# Designing a nanobody against a streptococcal SH3 domain-containing protein

Target, an SH3 domain-containing protein from Streptococcus: MQNIPEQGSYTFNEVVEVKNEPKMSAPTEFTFEKGFKLGYYDKVLEADNYQWISYVSYGGLRRYVLIN

Starting nanobody and first parent sequence, numbered sequentially like the target: EVQLVESGGGLVQAGDSLRLSCTASGRSISTSMVAWFRQAPGKEREFVSVILVKSGSTDYADSVRGRFSISADSAKNTVYLQMNSLKPEDTAVYYCAVTASGSGYSPNPEKDFAHWGQGTQVTVSS

The two are predicted to dock like this:
């Protein structure tokens, strides 16, 4: 588990899959490439035995990214 | 210098389709987000759709989801917006915009987009 701020920016060190639910079984809805800087996440949570950050997409959808 | 040129706008009837194109020059868009925004007379500019060109991942405003489709041809440095089932409410000037490479989703979404086209008019009559 990472000790990260409850909101801020996050740069991905690998390809990450974005989901509409904080569950490993949820389908991938969007994919960020290695090195992409997500400018603003506003939520950090633990779910499904992993740590997630969450942001709102330009289309208004709440999205979740596994961070470990 | 990055420049974006939109094309494909026009006057159509409700229910028709149009395809918009946005061609970039001066830089490859392959690692950028490219979006379409629109502005109707008397209204604020609003988000329509975005593609992260490298992954091909897309997102849409709720008002167009299921009717509009965004795609990219990175070899041509071009992004397309296929607009189906057009409604009078879709009447607007459509702008394409591109982020700086490798970032997006800041607290002010319009400021993520460093370069903007001049716009193309879409008019949908009832």
């Amino acid at each position: 588990m990472q000790n990260i701020p409850e909101q801020g920016s996050y740069t991905f060190n690998e390809v990450v899959e974005v989901k509409n639910e904080p569950k490993m079984s949820a389908p991938t809805e969007f994919t960020f490439e290695k090195g992409f800087k997500l400018g603003y996440y506003d939520k950090v949570l633990e779910a499904d035995n992993y740590q997630w950050i969450s942001y709102v997409s330009y289309g208004g959808l709440r999205r979740y990214v596994l961070i470990n | 210098e990055v420049q974006l040129v939109e094309s494909g706008g026009g006057l159509v009837q409700a229910g028709d389709s149009l395809r918009l194109s946005c061609t970039a020059s001066g830089r490859s868009i392959s690692t950028s987000m490219v979006a379409w925004f629109r502005q109707a007379p008397g209204k604020e500019r609003e988000f329509v759709s975005v593609i992260l060109v490298k992954s091909g991942s897309t997102d849409y405003a709720d008002s167009v989801r299921g009717r509009f489709s965004i795609s990219a041809d990175s070899a041509k440095n071009t992004v397309y917006l296929q607009m189906n089932s057009l409604k009078p409410e879709d009447t607007a000037v459509y702008y394409c915009a591109v982020t700086a490479s490798g970032s997006g989703y800041s607290p002010n979404p319009e400021k993520d987009f460093a370069h903007w086209g001049q716009g193309t008019q879409v008019t949908v009559s009832s």

All structures and binding effects here are computed predictions, not measurements.

## Mutant 1

Problem: What happens with L52F in the nanobody's CDR2 and S103T in CDR3?

Solution: Predicted affinity holds steady, and the parent sequence stays. Binder L52 lies against target F30, F32 and F36, while phenylalanine keeps only F32 and F36. Binder T103 trades serine's packing on target K37 for a hydrogen bond to its backbone. The changes may offset each other, or each may matter little.

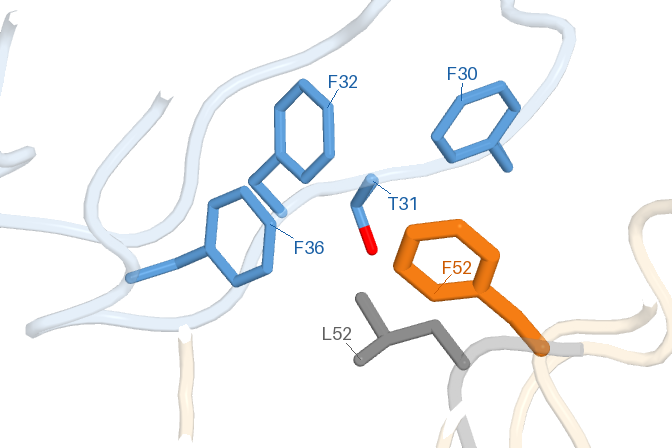
L52F beside target F30, T31, F32 and F36, with the old side chain gray, the new one orange and target residues blue. The close-ups each come from a single predicted structure, whose polar contacts are dashed; the text follows the consensus of the predictions, so the two can differ.

## Mutant 2

Problem: How does CDR3 respond to Y105I with S106D?

Solution: Predicted affinity falls sharply, and no reliable complex emerges. Binder Y105 normally nestles among target F32, F36, L38, Y55, S57 and Y58, while S106 only grazes G39 and Y40. Isoleucine's branching near the backbone or aspartate's charge could disturb this stretch, but the pair cannot be separated.

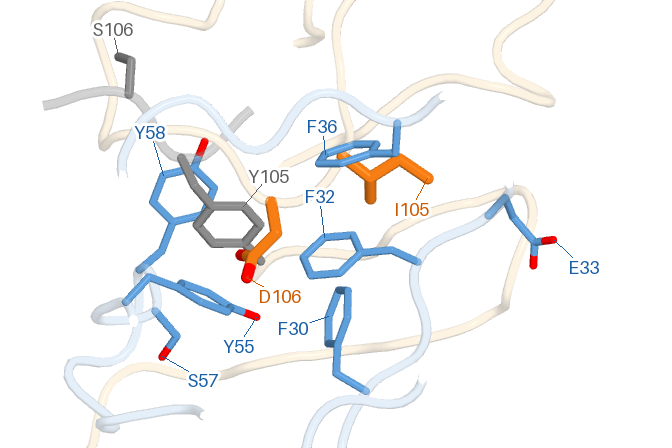
Y105I and S106D laid onto the parent pose, near target F32, F36, Y55 and Y58.

## Mutant 3

Problem: What follows from D59Y in CDR2 and Y105F in CDR3?

Solution: The mutant is expected to be a much weaker binder, with no dependable pose. Binder D59 hydrogen-bonds to target S57 and the G59 backbone and forms a salt bridge with R63. Tyrosine removes that charge and adds bulk. Y105F removes only a hydroxyl, so D59Y is the likelier cause, though neither is tested alone.

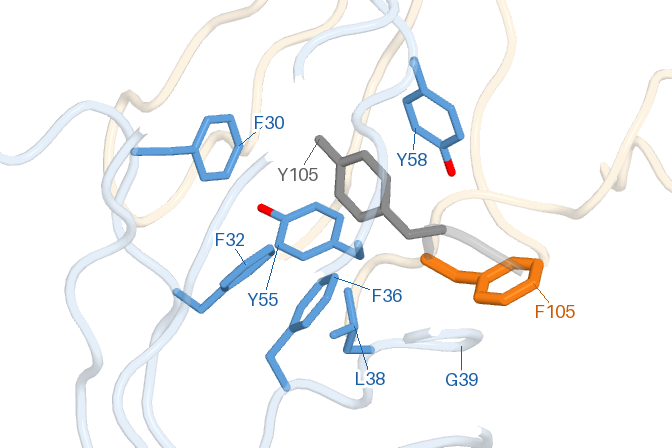
Y105F overlaid on the parent pose, among target F32, F36, L38, Y55 and Y58.

## Mutant 4

Problem: What do T58L in CDR2 and S103I in CDR3 change?

Solution: Predicted binding is about the same, so neither is kept. Binder position 58 stays peripheral, brushing target R63 instead of F30, and I103 rests on target K37 as serine does. Elsewhere, binder D59 gains a hydrogen bond to the target Y58 backbone, and Y105 loses target F36. The added hydrophobic bulk seems to find little to cover.

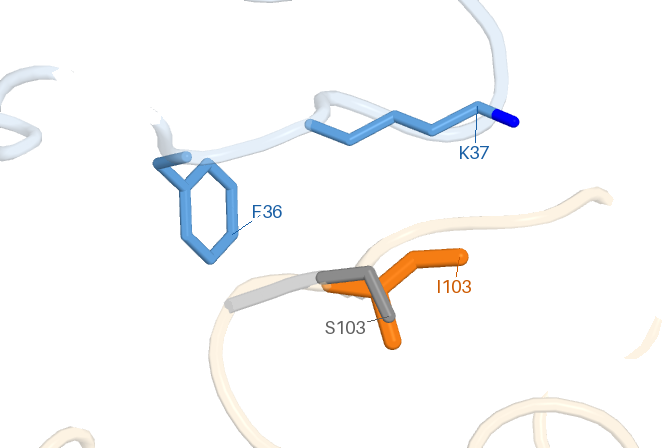
S103I beside target F36 and K37.

## Mutant 5

Problem: What is the effect of P109N alone, in CDR3?

Solution: It is predicted to impair binding severely, leaving the docking uncertain. Binder P109 sits against the ring of target Y58. Proline offers a compact nonpolar face and restrains the backbone, and flexible, polar asparagine probably supplies neither.

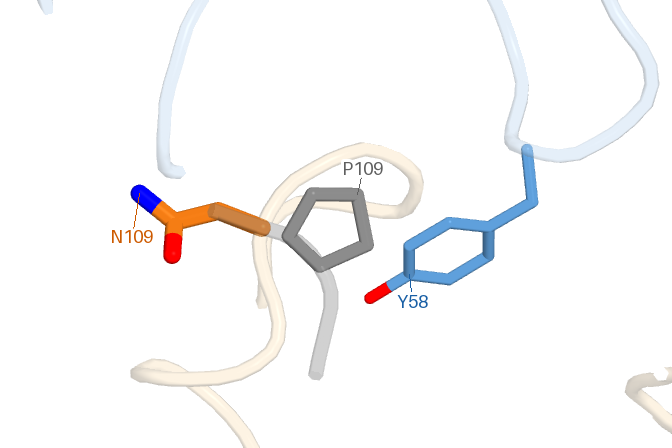
P109N next to target Y58.

## Mutant 6

Problem: How does G104E in CDR3 fare?

Solution: Predicted affinity falls. Binder G104 pairs backbone to backbone with target K37 and G39. Glutamate gives up that pairing, although it gains a salt bridge with K37 and a backbone hydrogen bond to target Y58. Its neighbors shift too: binder S103 replaces G102 in pairing with K37, and Y105 loses its packing on target F32 and its bond to Y58. Glycine's close backbone approach appears to be worth more than the charge pair.

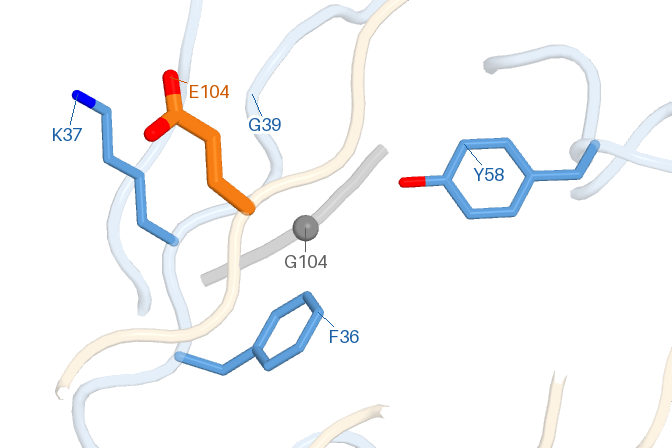
G104E with target F36, K37, G39 and Y58.

## Mutant 7

Problem: What does F113W do in CDR3?

Solution: Predicted affinity drops steeply, and the complex cannot be placed with confidence. Binder F113 is among the side chains surrounding target Y58. Tryptophan is also aromatic, but its larger ring system may not fit the space.

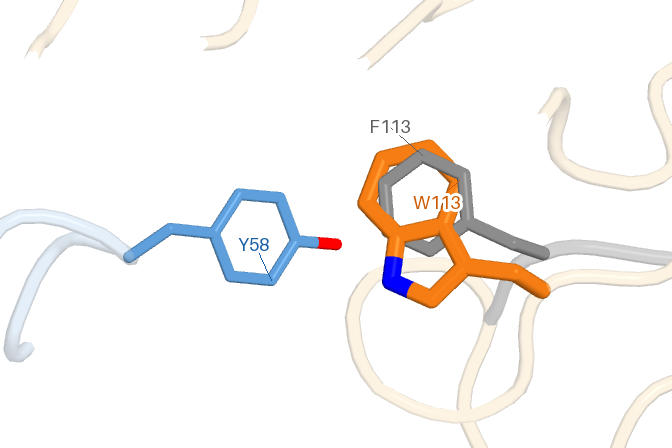
F113W superimposed on the parent pose, beside target Y58.

## Mutant 8

Problem: What comes of combining P109V and D112A in CDR3?

Solution: A far weaker binder is expected, without a trustworthy pose. Both binder positions normally meet target Y58, P109 by packing and D112 by a hydrogen bond. Valine lacks proline's ring, and alanine has no polar side chain. Given Mutant 5, losing the proline may be enough to explain this.

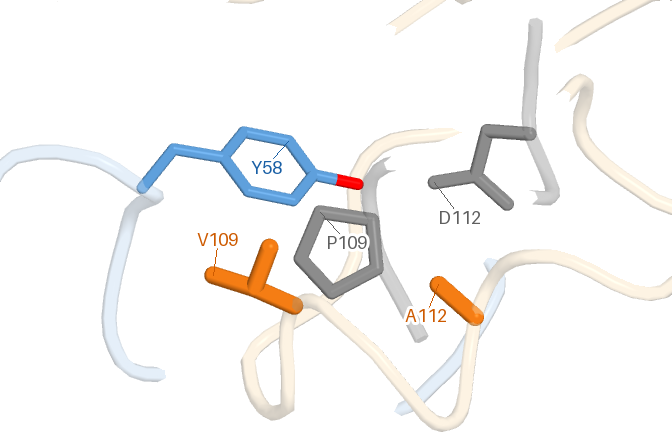
P109V and D112A around target Y58.

## Mutant 9

Problem: How do S55R in CDR2 and G102D in CDR3 affect the design?

Solution: Together they are predicted to impair binding greatly, and no convincing pose remains. Binder S55 touches target T31 and hydrogen-bonds to its backbone, while G102 pairs with the backbone of target K37. Either new charged side chain might upset these close approaches, and their separate effects are unknown.

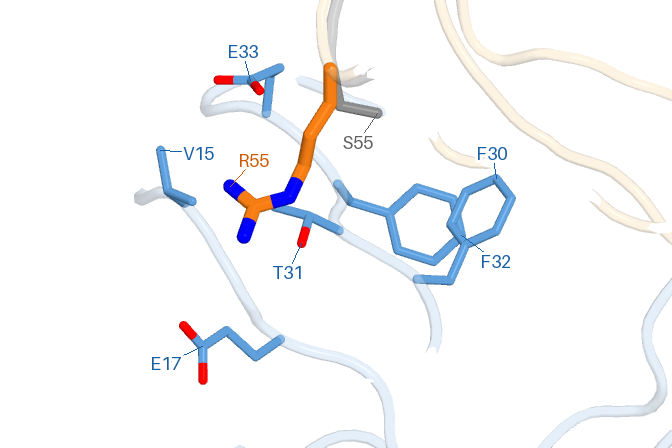
S55R laid onto the parent pose, near target E17, F30, T31 and E33.

## Mutant 10

Problem: What happens when D59Q in CDR2 accompanies S106Y in CDR3?

Solution: Predicted affinity falls a long way, with no settled binding mode. Glutamine can still hydrogen-bond but cannot reproduce binder D59's salt bridge with target R63. Tyrosine puts a large ring where binder S106 skims target G39 and Y40. Either could be responsible.

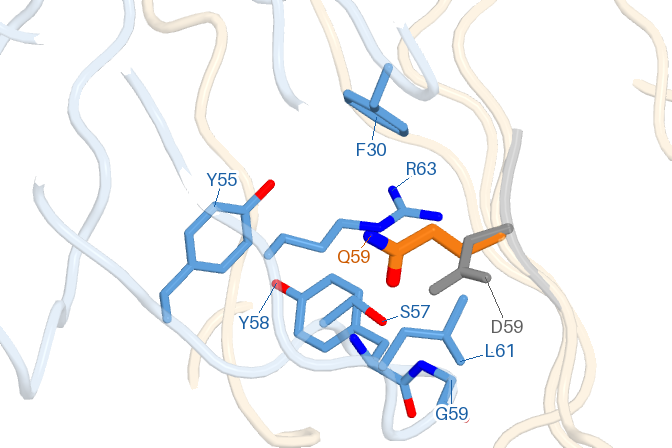
D59Q overlaid on the parent pose, near target S57, G59 and R63.

## Mutant 11

Problem: What results from G104F with F113L, both in CDR3?

Solution: This mutant is expected to be a weaker binder. Binder F104 leans on target K37 but loses glycine's backbone pairing with K37 and G39, echoing Mutant 6. Binder L113 hardly reaches target Y58, and V50 loses contact with that ring. Binder D59 gains target F30 but drops its bond to G59. Poorer backbone pairing and looser packing plausibly both contribute.

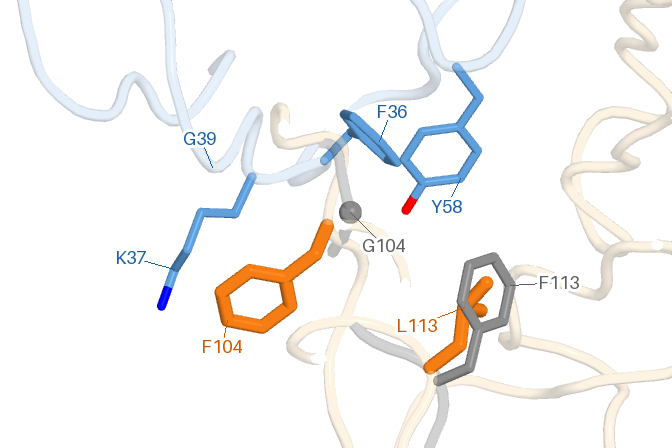
G104F and F113L with target F36, K37, G39 and Y58.

## Mutant 12

Problem: How do S55P in CDR2 and D112Q in CDR3 perform?

Solution: The pair is predicted to impair binding. Binder P55 rests on target F30 and, lacking a hydrogen-bond donor, gives up serine's bond to the target T31 backbone. Binder Q112 only brushes target Y58, where aspartate makes a hydrogen bond, and Y105 loses target F36. The missing polar contacts are a likely cause, in unknown proportions.

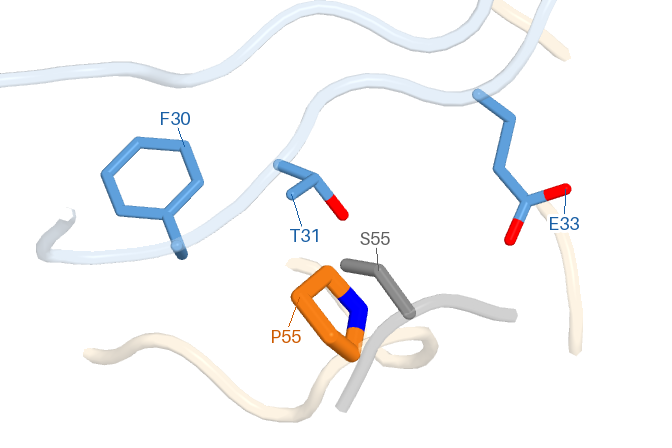
S55P beside target F30, T31 and E33.

## Mutant 13

Problem: What do L52M in CDR2 and P107Q in CDR3 bring?

Solution: Predicted affinity rises, and this becomes the parent sequence. Binder M52 keeps leucine's contacts with target F30 and F32, and Q107 lies on target Y40 as proline does. Both M52 and Y105 lose target F36, so the contacts do not explain the gain. Flexible methionine often suits aromatic surfaces, but neither mutation can be credited alone.

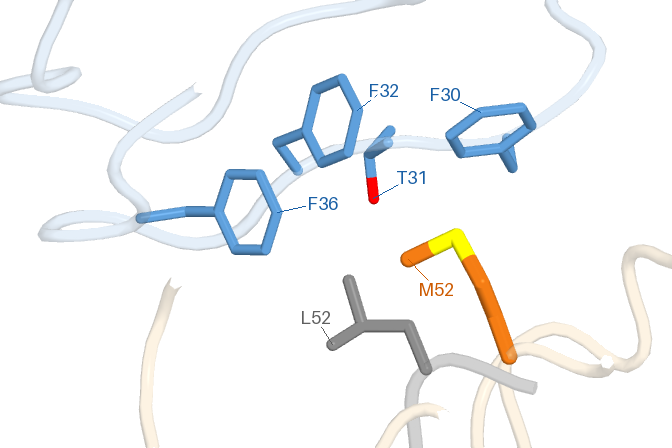
L52M with target F30, T31, F32 and F36.

## Mutant 14

Problem: What is the effect of P109L with F113I in CDR3?

Solution: Predicted affinity falls heavily. Binder L109 still touches target Y58, but I113 has no lasting target contact, and a new hydrogen bond from binder D59 to the Y58 backbone does not compensate. Alongside the earlier mutations at these positions, this suggests that Y58 needs particular shapes around it, beyond mere hydrophobicity.

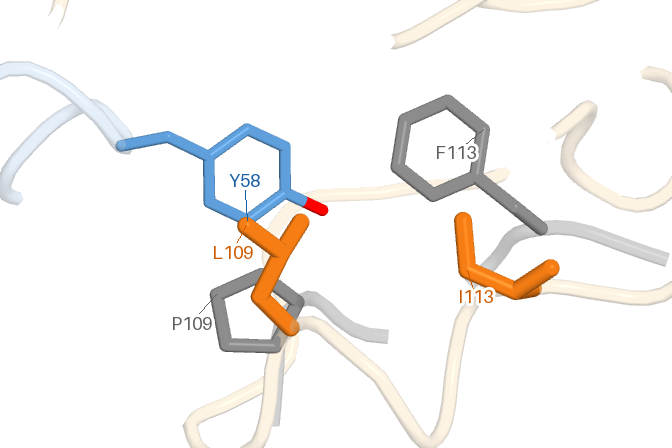
P109L and F113I around target Y58.

## Mutant 15

Problem: How does Y105L alone, in CDR3, fare?

Solution: It is predicted to improve binding and joins the parent sequence. Binder L105 keeps tyrosine's packing on target F32, L38, Y55 and Y58 and its backbone bonds to Y40 and Y58, while trading S57 for F36. Binder D59 gains a bond to the target Y58 backbone, and S106 settles against target G39.

The pocket therefore does not seem to need a ring or hydroxyl. Leucine branches farther from the backbone than isoleucine and may fit better, although Mutant 2 also carries S106D.

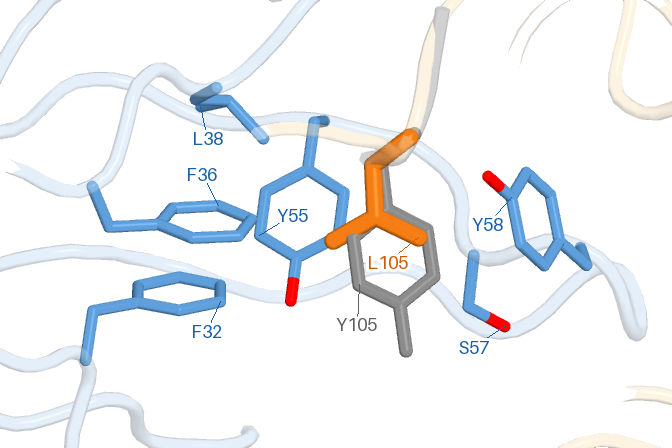
Y105L among target F32, F36, L38, Y55, S57 and Y58.

## Mutant 16

Problem: What follows from M33L in CDR1 and G104R in CDR3?

Solution: The mutant is expected to bind much more weakly. Binder M33 spans target F36 and Y58, whereas leucine only skims F36. Binder R104 lies against target K37, bringing like charges together, and loses glycine's backbone pairing. Binder S103 and L105 now pair with K37 instead of G102 and G104, and L105 loses its bond to target Y58. The rearrangement resembles Mutant 6, though leucine's shorter reach may add to the cost.

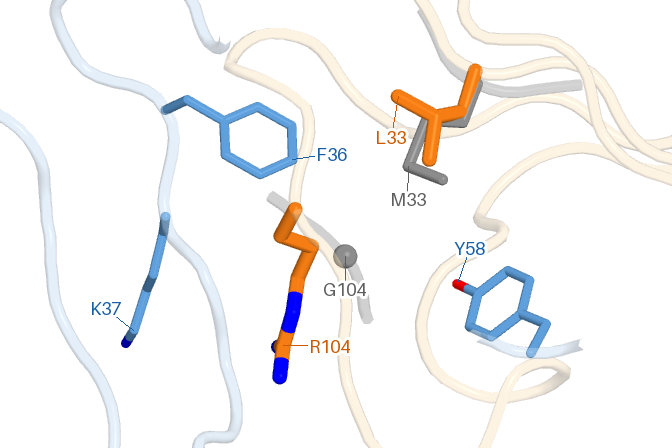
G104R and M33L with target F36, K37 and Y58.

## Mutant 17

Problem: What happens with the nanobody mutations T31H in CDR1 and S57G in CDR2?

Solution: A stronger binder is expected, and both mutations enter the parent sequence. Binder T31 has no stable target contact, but histidine reaches target E33, packing against it and forming a hydrogen bond. Binder G57 retains only a trace of serine's contact with target F30. Meanwhile, binder M52 gains target F36 and S55 regains target T31, while S106 eases off target G39. Histidine may anchor the edge and glycine may let CDR2 settle, but their shares are unresolved.

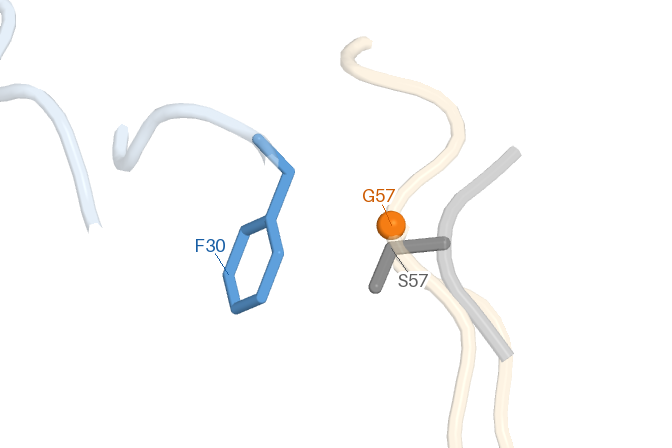
Binder S57G beside target F30.

## Mutant 18

Problem: What do D59E in CDR2 and G102F in CDR3 change?

Solution: Predicted affinity is essentially unchanged, so the parent sequence stands. Binder E59 keeps the hydrogen bond to target S57 and makes a salt bridge with R63, which this parent lacks, but loses aspartate's bonds to the Y58 and G59 backbones. Binder F102 preserves backbone pairing with target K37 and adds packing on E33 and G35. Binder M33, T58 and R65 lose contacts with target F36, R63 and L61, respectively, perhaps cancelling the gains.

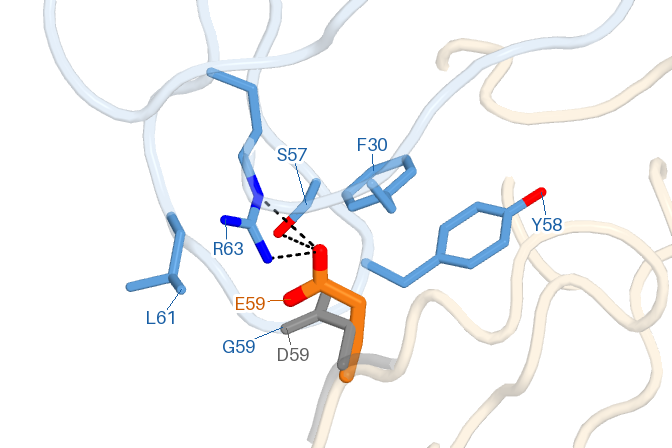
D59E near target S57, Y58, G59 and R63.

## Mutant 19

Problem: How does the design respond to H31N in CDR1 and S106Y in CDR3?

Solution: Binding is predicted to be greatly impaired. Binder N31 loses histidine's hold on target E33. Binder Y106 presses on target G39, which serine only grazes, while M33 loses target F36 and R65 loses target L61. S106Y also appears in Mutant 10, which suggests that bulk is unwelcome here, though it is never tested alone.

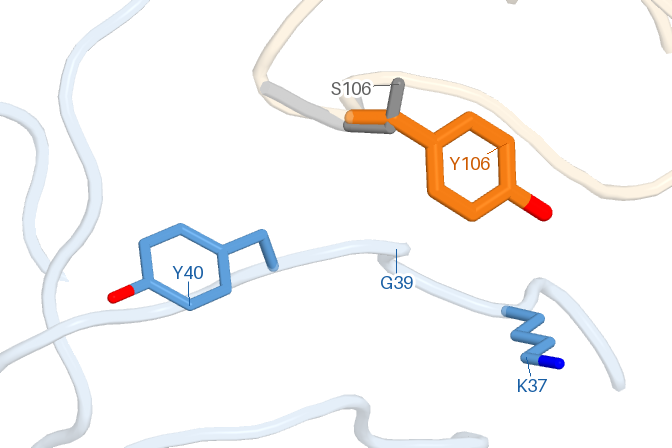
S106Y beside target K37, G39 and Y40.

## The resulting design

Mutant 17 is the best overall, carrying T31H, L52M, S57G, Y105L and P107Q. Its predicted affinity is far above that of the starting nanobody, and its interface is modelled with confidence.

Final sequence: EVQLVESGGGLVQAGDSLRLSCTASGRSISHSMVAWFRQAPGKEREFVSVIMVKSGGTDYADSVRGRFSISADSAKNTVYLQMNSLKPEDTAVYYCAVTASGSGLSQNPEKDFAHWGQGTQVTVSS

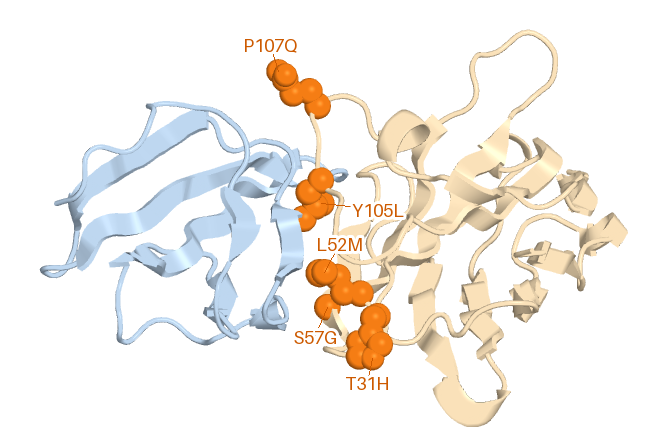
The whole final complex, with the target pale blue, the binder pale orange and side chains that differ from the start as orange spheres.

## What this target wants

The predictions favor a closely fitted shell around target Y58: binder M33, framework F47 and V50 of CDR2, with P109, F113 and a hydrogen bond from D112. Keep proline at 109 and phenylalanine at 113, since even single replacements carry a large predicted cost.

They also favor backbone pairing between CDR3 and target K37, G39 and Y40. This appears to need glycine at binder 104, with leucine at 105 filling the adjacent hydrophobic pocket. Positions 102 and 103 can accept some larger side chains. Avoid bulk or charge at 106, although that evidence comes only from paired mutations.

Around the rim, the favored binder residues are histidine at 31 for target E33, serine at 55 for the target T31 backbone, and an acidic residue at 59 near target S57 and R63. Methionine at 52, over the target's phenylalanines, glycine at 57 and glutamine at 107 are each supported only as part of a pair. Avoid trading backbone hydrogen bonds or snug packing for a new salt bridge or extra bulk.